Biochemist: The target is a MaoC-like domain protein from Gammaproteobacteria.

Target sequence: MNLLENYTINELSVGQTASYSKTLTERDIVLFAACSGDVNPVHLDKDYAATTPFGEPIGHGMWTGALVSAAIATCLPGPGSVYRSQSIAFKHPVKPGDVVTVTLTVAEIKARIKLVTLACEAHNQDGKLIAKGTAEVIAPSEKLSIKAGELPDIRVG

Starting minibinder: MTQFEAYDEIVALHNELEADPSPETLADAKRRTRRFIRETEGEPAAAALFEAYLAVLNGVDPQDVNFNQ

In silico complex, binder last:
Amino acid sequence: MNLLENYTINELSVGQTASYSKTLTERDIVLFAACSGDVNPVHLDKDYAATTPFGEPIGHGMWTGALVSAAIATCLPGPGSVYRSQSIAFKHPVKPGDVVTVTLTVAEIKARIKLVTLACEAHNQDGKLIAKGTAEVIAPSEKLSIKAGELPDIRVG
Amino acid sequence: MTQFEAYDEIVALHNELEADPSPETLADAKRRTRRFIRETEGEPAAAALFEAYLAVLNGVDPQDVNFNQ
């Protein structure tokens, strides 16, 4: 059973961290393009991408942003969090095969209104900074231990 | 007023109180929060957030109130 846990406001501390990792696959690029509508050929067209400084198709910057969202919603503070705002700056492209790790750090807690500020950083397998930013979330109101959602089998091509 | 807009007002009230935590600022925050409760009478999600904040201003532990309406 794949259970997700959370942290309520009194369980959070400044300096607390969590991490979340995912490998970017070519399949992920296609799925993100399909659901987002971002069909820029730099992501999907090998011939076009070969003419760019990247030399090959690159992942969407906002795919890394989606990993930050996943880390918040499933890890810290986890289920029941209300995502209020996000800033993000992109520092390095992500390529197929890269492992992107998001690290969240609790930077500030306004306990009386349950507002938590998270520092967000994403690094690849070589330690390169991919993206960084700040999120504001409202901490979960109740302690939860709930089953993760299940994905259907999804085929591309 | 949506619950998202209500929370923004609560953040603004709280920031004023943090900047000047005098008894007068606290009393003003309570007065303004009560006014928001009246103004959102027909908008239960927004009103619930202001009632939660008023409870916190009156000393209720934040763990015991819900801001995720």

Structural biologist: Every structure and binding outcome here comes from computation rather than experiment.

Biochemist: What does D8R+V56A+V65I+F67I do to the starting binder?

Structural biologist: It ranks far worse, and no reliable pose emerges. Originally, binder D8 forms a salt bridge with target R84, V56 rests against target R112, and loop residues V65 and F67 engage target K114. Arginine at 8 could repel R84, but any of the substitutions might be responsible. The start remains the template, the best design so far.

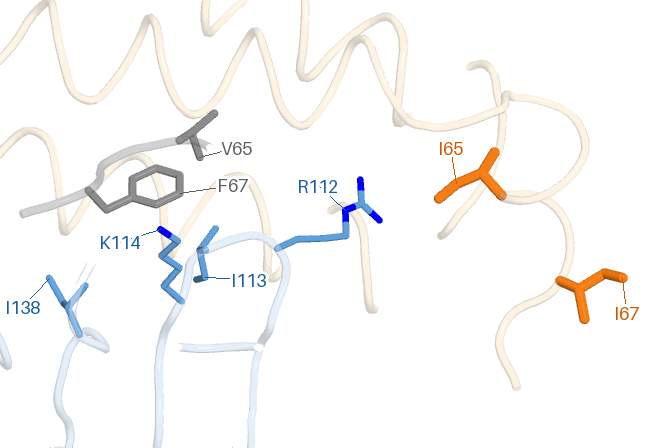
F67I and V65I laid onto the earlier pose near target R112, I113, K114 and I138, with old side chains gray, new ones orange and target residues blue. Each close-up shows one of several predicted models, with close polar atoms joined by dashes; some don't hold up in repeat predictions, and the text doesn't count them.

Biochemist: And N68W, in the binder's C-terminal loop?

Structural biologist: That is expected to help, and it becomes the template. The asparagine hydrogen-bonds to the backbone of target G80 and A139 and touches V82. Tryptophan gives up those bonds but covers both V82 and I138, a hydrophobic patch that plausibly suits its ring. Binder Q63 and F67 also gain hydrogen bonds, to target N10 and S141 respectively.

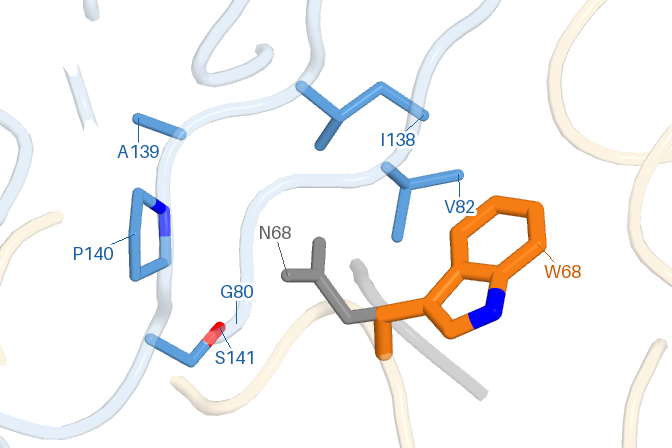
N68W beside target G80, V82, I138, A139 and S141.

Biochemist: How does H14D+A47K+F67Y+W68T compare?

Structural biologist: It ranks better, so all four carry forward. In helix 1, D14 keeps histidine's packing on target R112 and I113 and adds a salt bridge to R112. Y67 hydrogen-bonds to the R112 backbone, presumably through its new hydroxyl. T68 still reaches target V82 and I138 and bonds to S141, while K47 in helix 3 makes no lasting contact. The credit can't be divided among them.

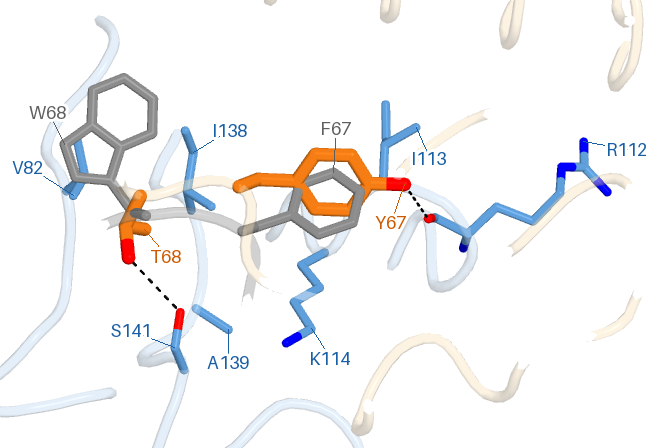
F67Y and W68T among target V82, R112, I113, K114, I138 and S141.

Biochemist: What about Y7H+L17V+V65F+T68G?

Structural biologist: This is expected to be a much weaker binder, with no dependable pose. In the template, Y7 in helix 1 lies against target R84, I113, L115 and I138 and bonds to the I113 backbone. Histidine may be too short for that. The trial also shrinks L17, which touches target R112, enlarges V65 and removes the T68 side chain, so the cause is unclear.

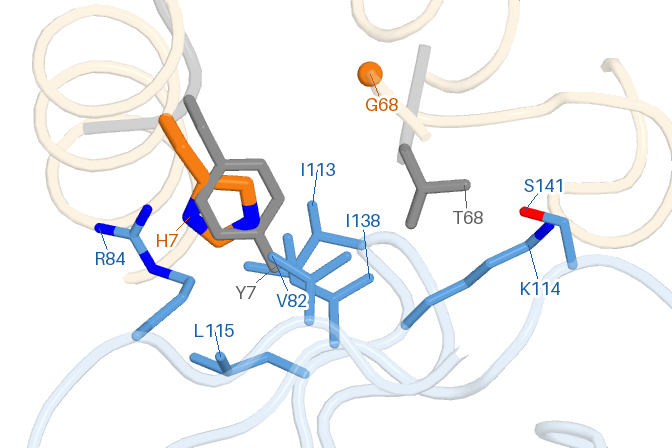
Y7H and T68G near target V82, R84, I113, L115 and I138.

Biochemist: Where does D8N+D14Q+L17N+T68V land?

Structural biologist: Far worse in the ranking, again without a trustworthy pose. Neutral amides can't reproduce the salt bridges from binder D8 and D14 to target R84 and R112. L17 also turns polar, and valine lacks the hydroxyl that T68 offers target S141. Losing charge complementarity is one plausible explanation.

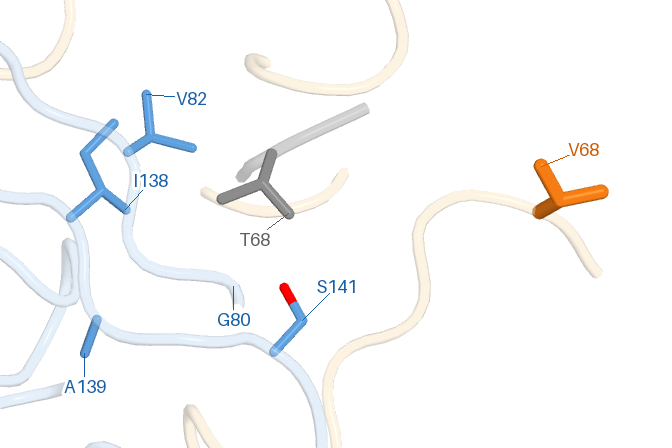
T68V laid onto the earlier pose near target V82, I138 and S141.

Biochemist: Next is E43D+N66S+Y67F+T68D.

Structural biologist: That set is predicted to diminish binding. F67 loses tyrosine's hydrogen bond and packing with target R112. D68 bonds to target S141 but leaves I138, and its charge may sit poorly beside hydrophobic V82. S66 keeps its bond to S141, and position 43 stays off the interface.

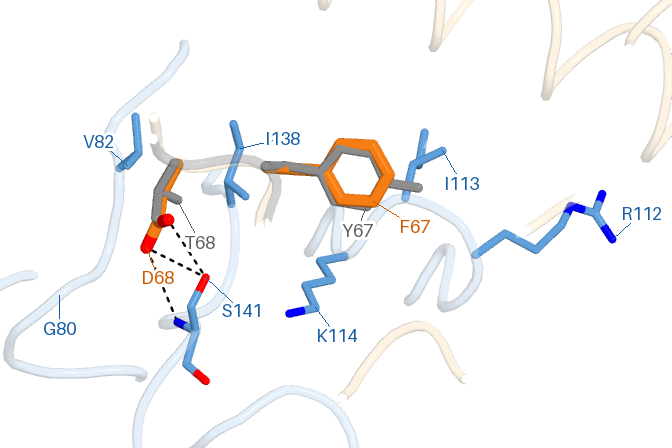
Y67F and T68D near target V82, R112, I113, I138 and S141.

Biochemist: What does R35E do?

Structural biologist: It ranks about the same, so the template stays. Neither side chain at this helix 2 position makes steady contact with the target, which probably explains why a charge reversal is tolerated.

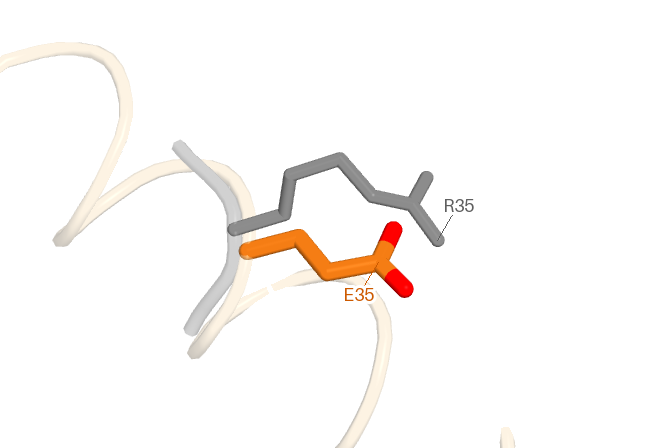
R35E, with no target residue close enough to draw.

Biochemist: And N66S by itself?

Structural biologist: Predicted binding is essentially unchanged, and it isn't adopted here. Serine loses asparagine's packing on target S141 but preserves the hydrogen bond, so a small polar group seems sufficient. That also points toward the other substitutions in E43D+N66S+Y67F+T68D as the source of its decline.

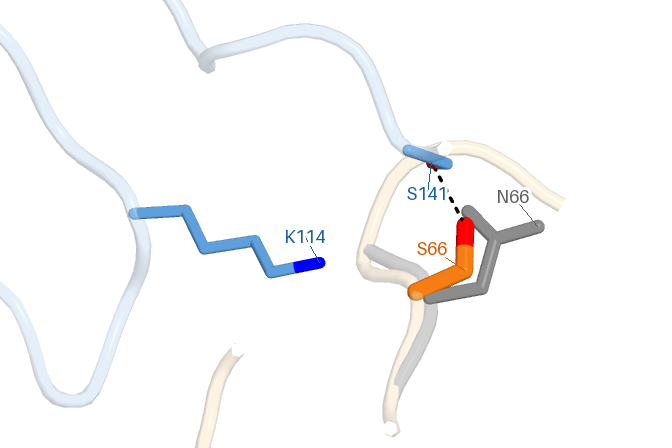
N66S beside target K114 and S141.

Biochemist: How does Y7L+I10L+Q63E+T68R fare?

Structural biologist: It is expected to hurt badly. L7 still touches target R84 and I138, but loses I113, L115 and the backbone hydrogen bond. Binder L10 only grazes I113, where isoleucine packs against it, and R68 keeps just target V82. E63 adds contacts with target N10, which apparently can't offset the thinner hydrophobic packing.

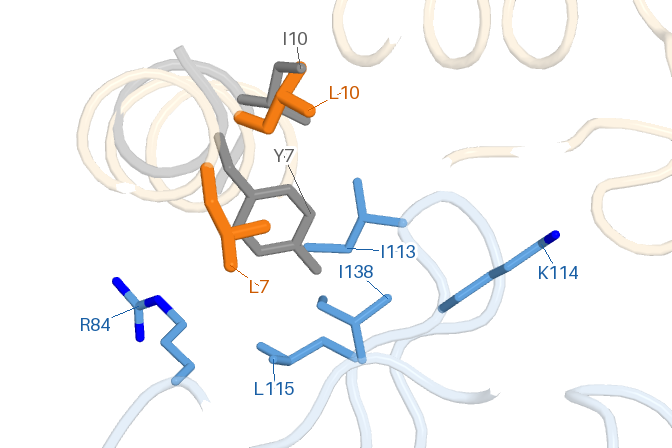
Y7L and I10L near target R84, I113, L115 and I138.

Biochemist: What happens with N15D+Q63A+Y67F+Q69V?

Structural biologist: The variant ranks worse. Binder D15 turns a hydrogen bond with target K110 into a salt bridge, but A63 can't make glutamine's bond to target T8, and F67 loses its hold on target R112. Position 69 has no steady contact either way. The losses in the loop may outweigh the new ion pair.

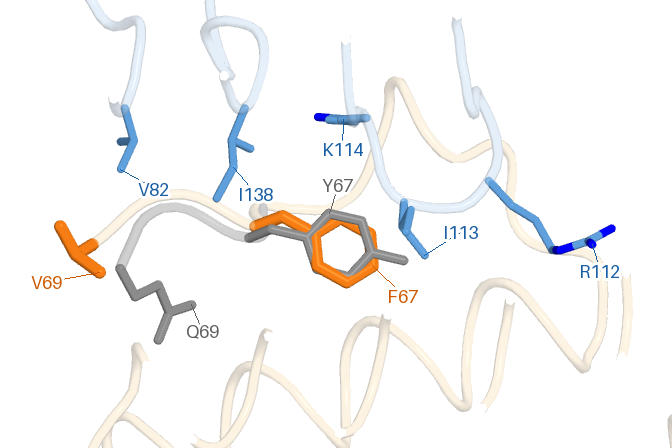
Y67F and Q69V near target V82, R112, I113 and K114.

Biochemist: What is the prediction for V65S?

Structural biologist: A far weaker binder. The backbone hydrogen bond from position 65 to target K114 disappears and the pose shifts. Binder P62 comes off target A111 and R112, and Y7 loses its packing on I113. Serine has the same backbone atoms, so I infer that valine's side chain holds the loop in position. The earlier isoleucine and phenylalanine variants, though mixed with other changes, give no sign that any hydrophobic residue will do.

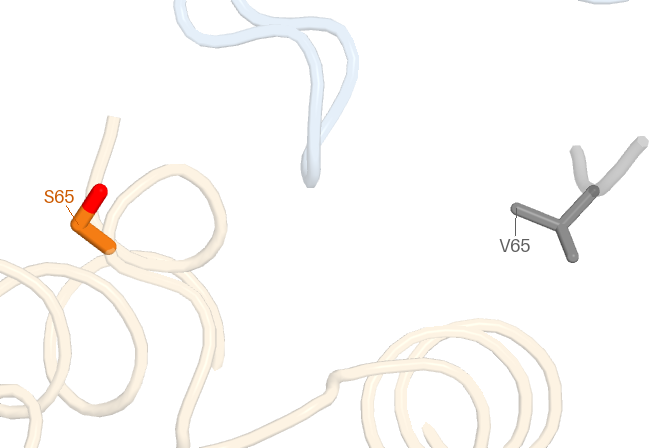
V65S, with the old binder laid onto the new pose and no target residue close enough to draw.

Biochemist: How about E18D+V56A+Q63S+Y67F?

Structural biologist: Those together are expected to hurt. Binder D18 pairs with target R112 as well as K110, and D14 gains K110 too. However, A56 hardly reaches R112, S63 loses target T8, and F67 lacks the bond to the R112 backbone. Y7 also loses packing on target I113 and L115. Extra salt bridges seem a poor exchange for that close fit.

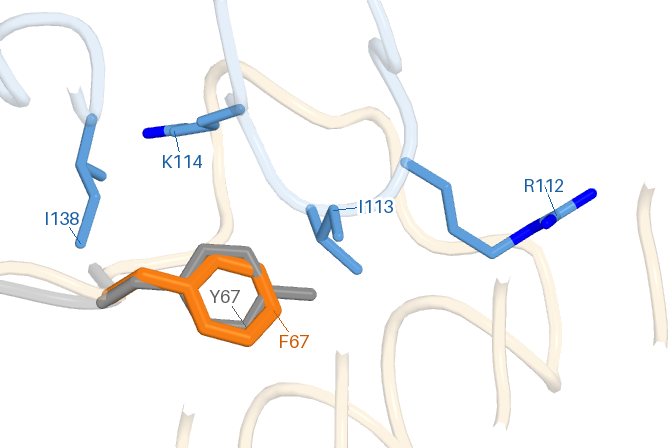
Y67F near target R112, I113, K114 and I138.

Biochemist: And T2N+Q63A+D64N+Y67F?

Structural biologist: It is predicted to be a weaker binder. Binder positions 2 and 64 make no lasting target contact before or after. That leaves suspicion on Q63A and Y67F, which again remove hydrogen bonds to target T8 and R112, though this trial can't separate them.

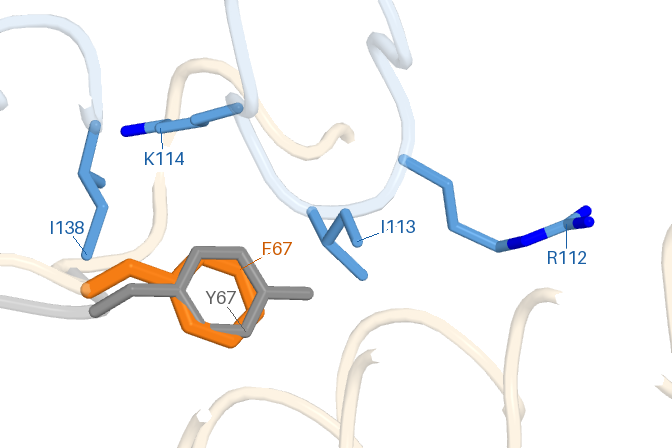
Y67F beside target R112, I113, K114 and I138.

Biochemist: What does Q63P do alone?

Structural biologist: It is predicted to diminish binding sharply. Position 63 loses target T8, binder P62 leaves target A111 and R112, and Y7 no longer packs on I113. Y67 picks up target V82 and I138, suggesting a rearranged loop. Proline restricts the backbone, so the damage may go well beyond the missing hydrogen bond.

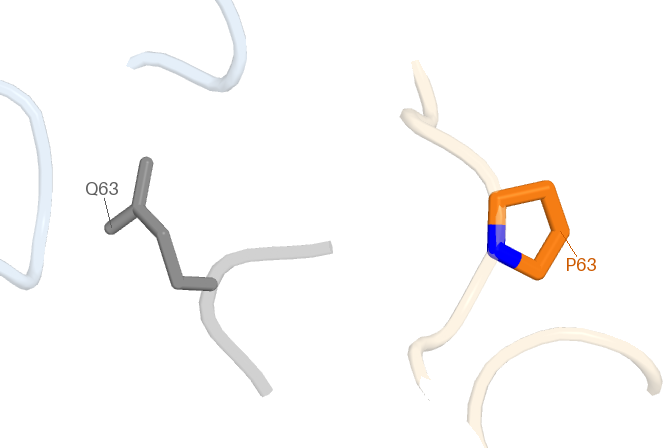
Q63P, with the old binder laid onto the new pose and no target residue near enough to show.

Biochemist: Now L57D, in helix 3?

Structural biologist: That ranks far worse. Leucine only brushes target R112, whereas aspartate forms a salt bridge with it. Yet binder Y7 and V11 lose their packing on target I113, and D14 loses its packing on R112. Leucine probably supports the binder's own hydrophobic packing, and a charge there may unsettle how helix 1 meets the target.

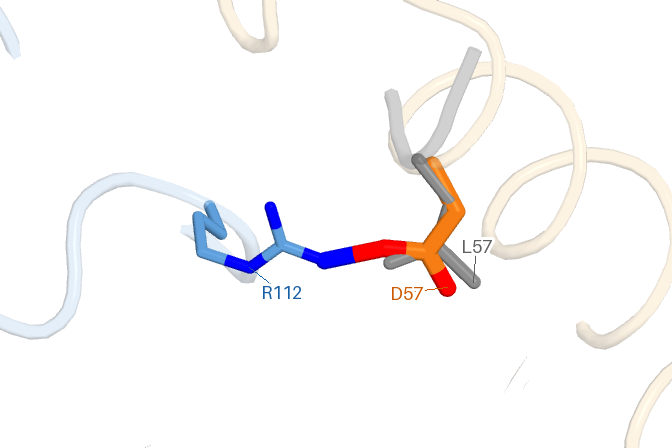
L57D beside target R112.

Biochemist: What comes of Y7A+L17Y+Q63E+Y67F?

Structural biologist: A much weaker binder is expected. Alanine at 7 gives up tyrosine's broad contact, leaving only a faint touch on target R84, and F67 again loses target R112. Y17 packs on R112 as leucine does, while E63 trades target T8 for N10. Emptying the Y7 site is a likely contributor.

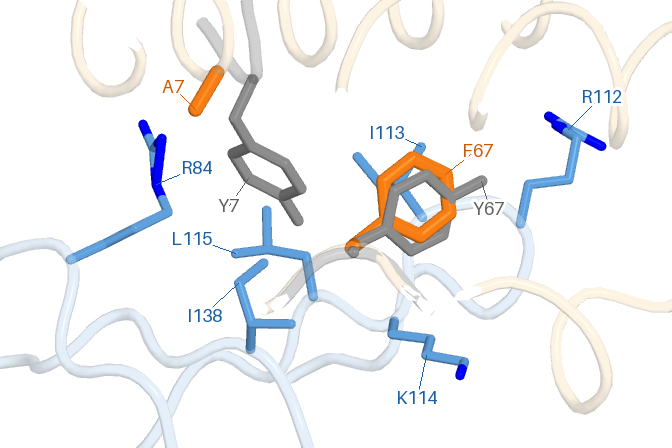
Y67F and Y7A near target R84, R112, I113, L115 and I138.

Biochemist: And Y53F+L57Y+N66D+Y67W?

Structural biologist: The combination is expected to hurt considerably. F53 keeps target I113 and Y57 packs on target R112, but D66 loses its hydrogen bond to target S141. W67 abandons R112 and I113 and lies against target K114 and I138. The larger ring may not fit tyrosine's site, although the added bulk at 57 could also matter.

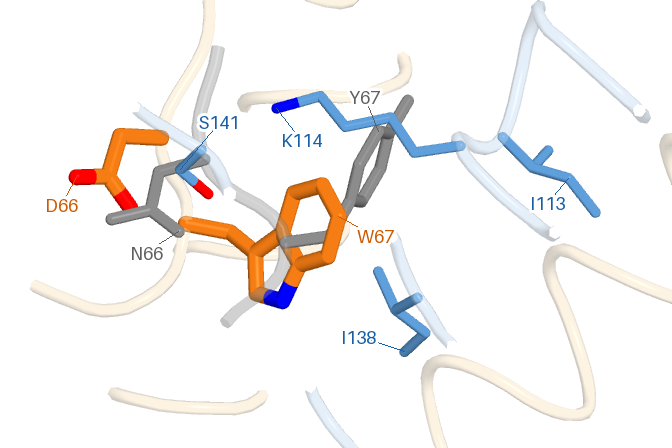
Y67W and N66D near target I113, K114, I138 and S141, with the old binder laid onto the new pose.

Biochemist: How does A12K+A45R+L49A+N66S do?

Structural biologist: It is predicted to boost binding and becomes the template. K12 in helix 1 and R45 and A49 in helix 3 have no steady target contact, and S66 keeps the bond to target S141. The loop's contacts change: binder D61 gains target N10, P62 gains K114 and Q63 gains the S141 backbone, while T68 lets go of I138 and S141. N66S alone is neutral, so the benefit may be indirect, and the contacts don't reveal its source.

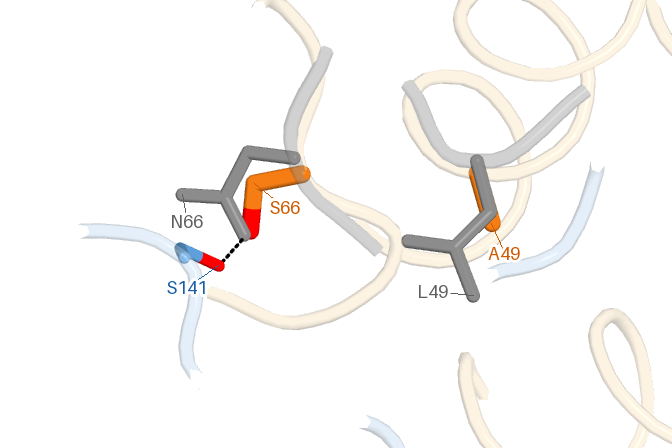
N66S and L49A, with target S141.

Biochemist: What about Y7L+D14Y+E18K+Q63S?

Structural biologist: It ranks far worse, and the complex can't be placed with confidence. The substitutions remove the Y7 ring, the acid that pairs with target R112, and the glutamine that reaches target T8 and S141. K18 might ease the repulsion between binder E18 and target E108, but it sacrifices the salt bridge to target K110. No single cause stands out.

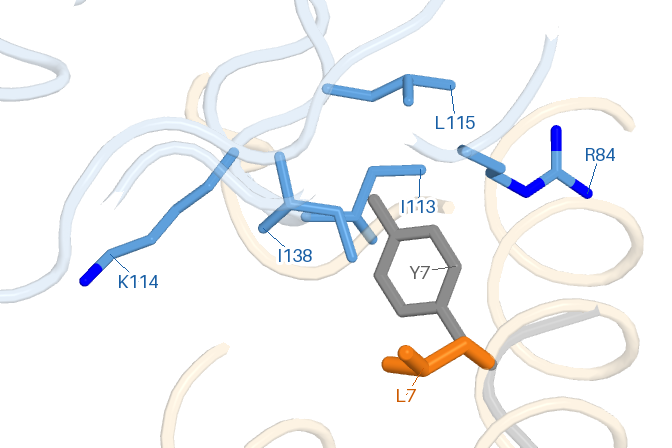
Y7L laid onto the earlier pose near target R84, I113, L115 and I138.

Biochemist: Which design is best overall?

Structural biologist: The template carrying A12K+H14D+A45R+A47K+L49A+N66S+F67Y+N68T relative to the start. It ranks far better than the starting design, and its interface is predicted with confidence.

Final sequence: MTQFEAYDEIVKLDNELEADPSPETLADAKRRTRRFIRETEGEPRAKAAFEAYLAVLNGVDPQDVSYTQ

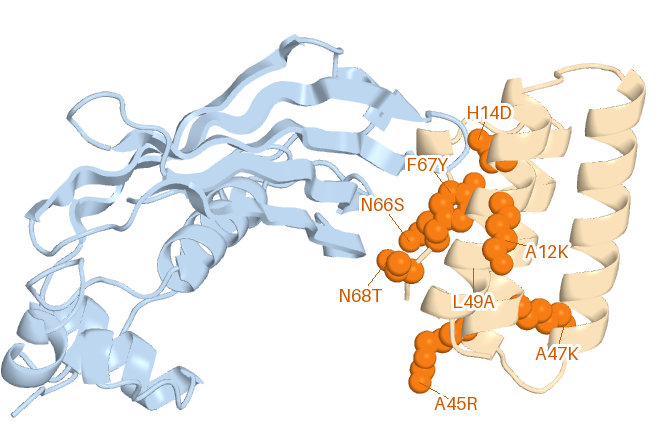
The final complex, with the target pale blue, the binder pale orange and side chains that differ from the start as orange spheres.

Biochemist: So what does this target want from a binder?

Structural biologist: The predictions favor a close hydrophobic fit around target I113, supplied by binder Y7, I10, V11, Y53 and Y67. Tyrosine looks best at 7 and 67, where it combines ring packing with a hydrogen bond to the target's backbone. Every variant replacing either tyrosine ranks worse, though always alongside other substitutions.

Around that center, they favor acids at binder 8, 14 and 18, facing target R84, R112 and K110, with L17 and V56 packing against R112. In the binder's loop, they favor P62 and V65 along target K114, glutamine at 63 for target T8, a small polar residue at 66 for target S141, and threonine at 68 against target V82.

The clearest things to avoid are serine at 65, proline at 63 and aspartate at 57, each predicted to diminish binding greatly on its own. In these models, an added salt bridge doesn't make up for disturbing the loop or the packing around target I113.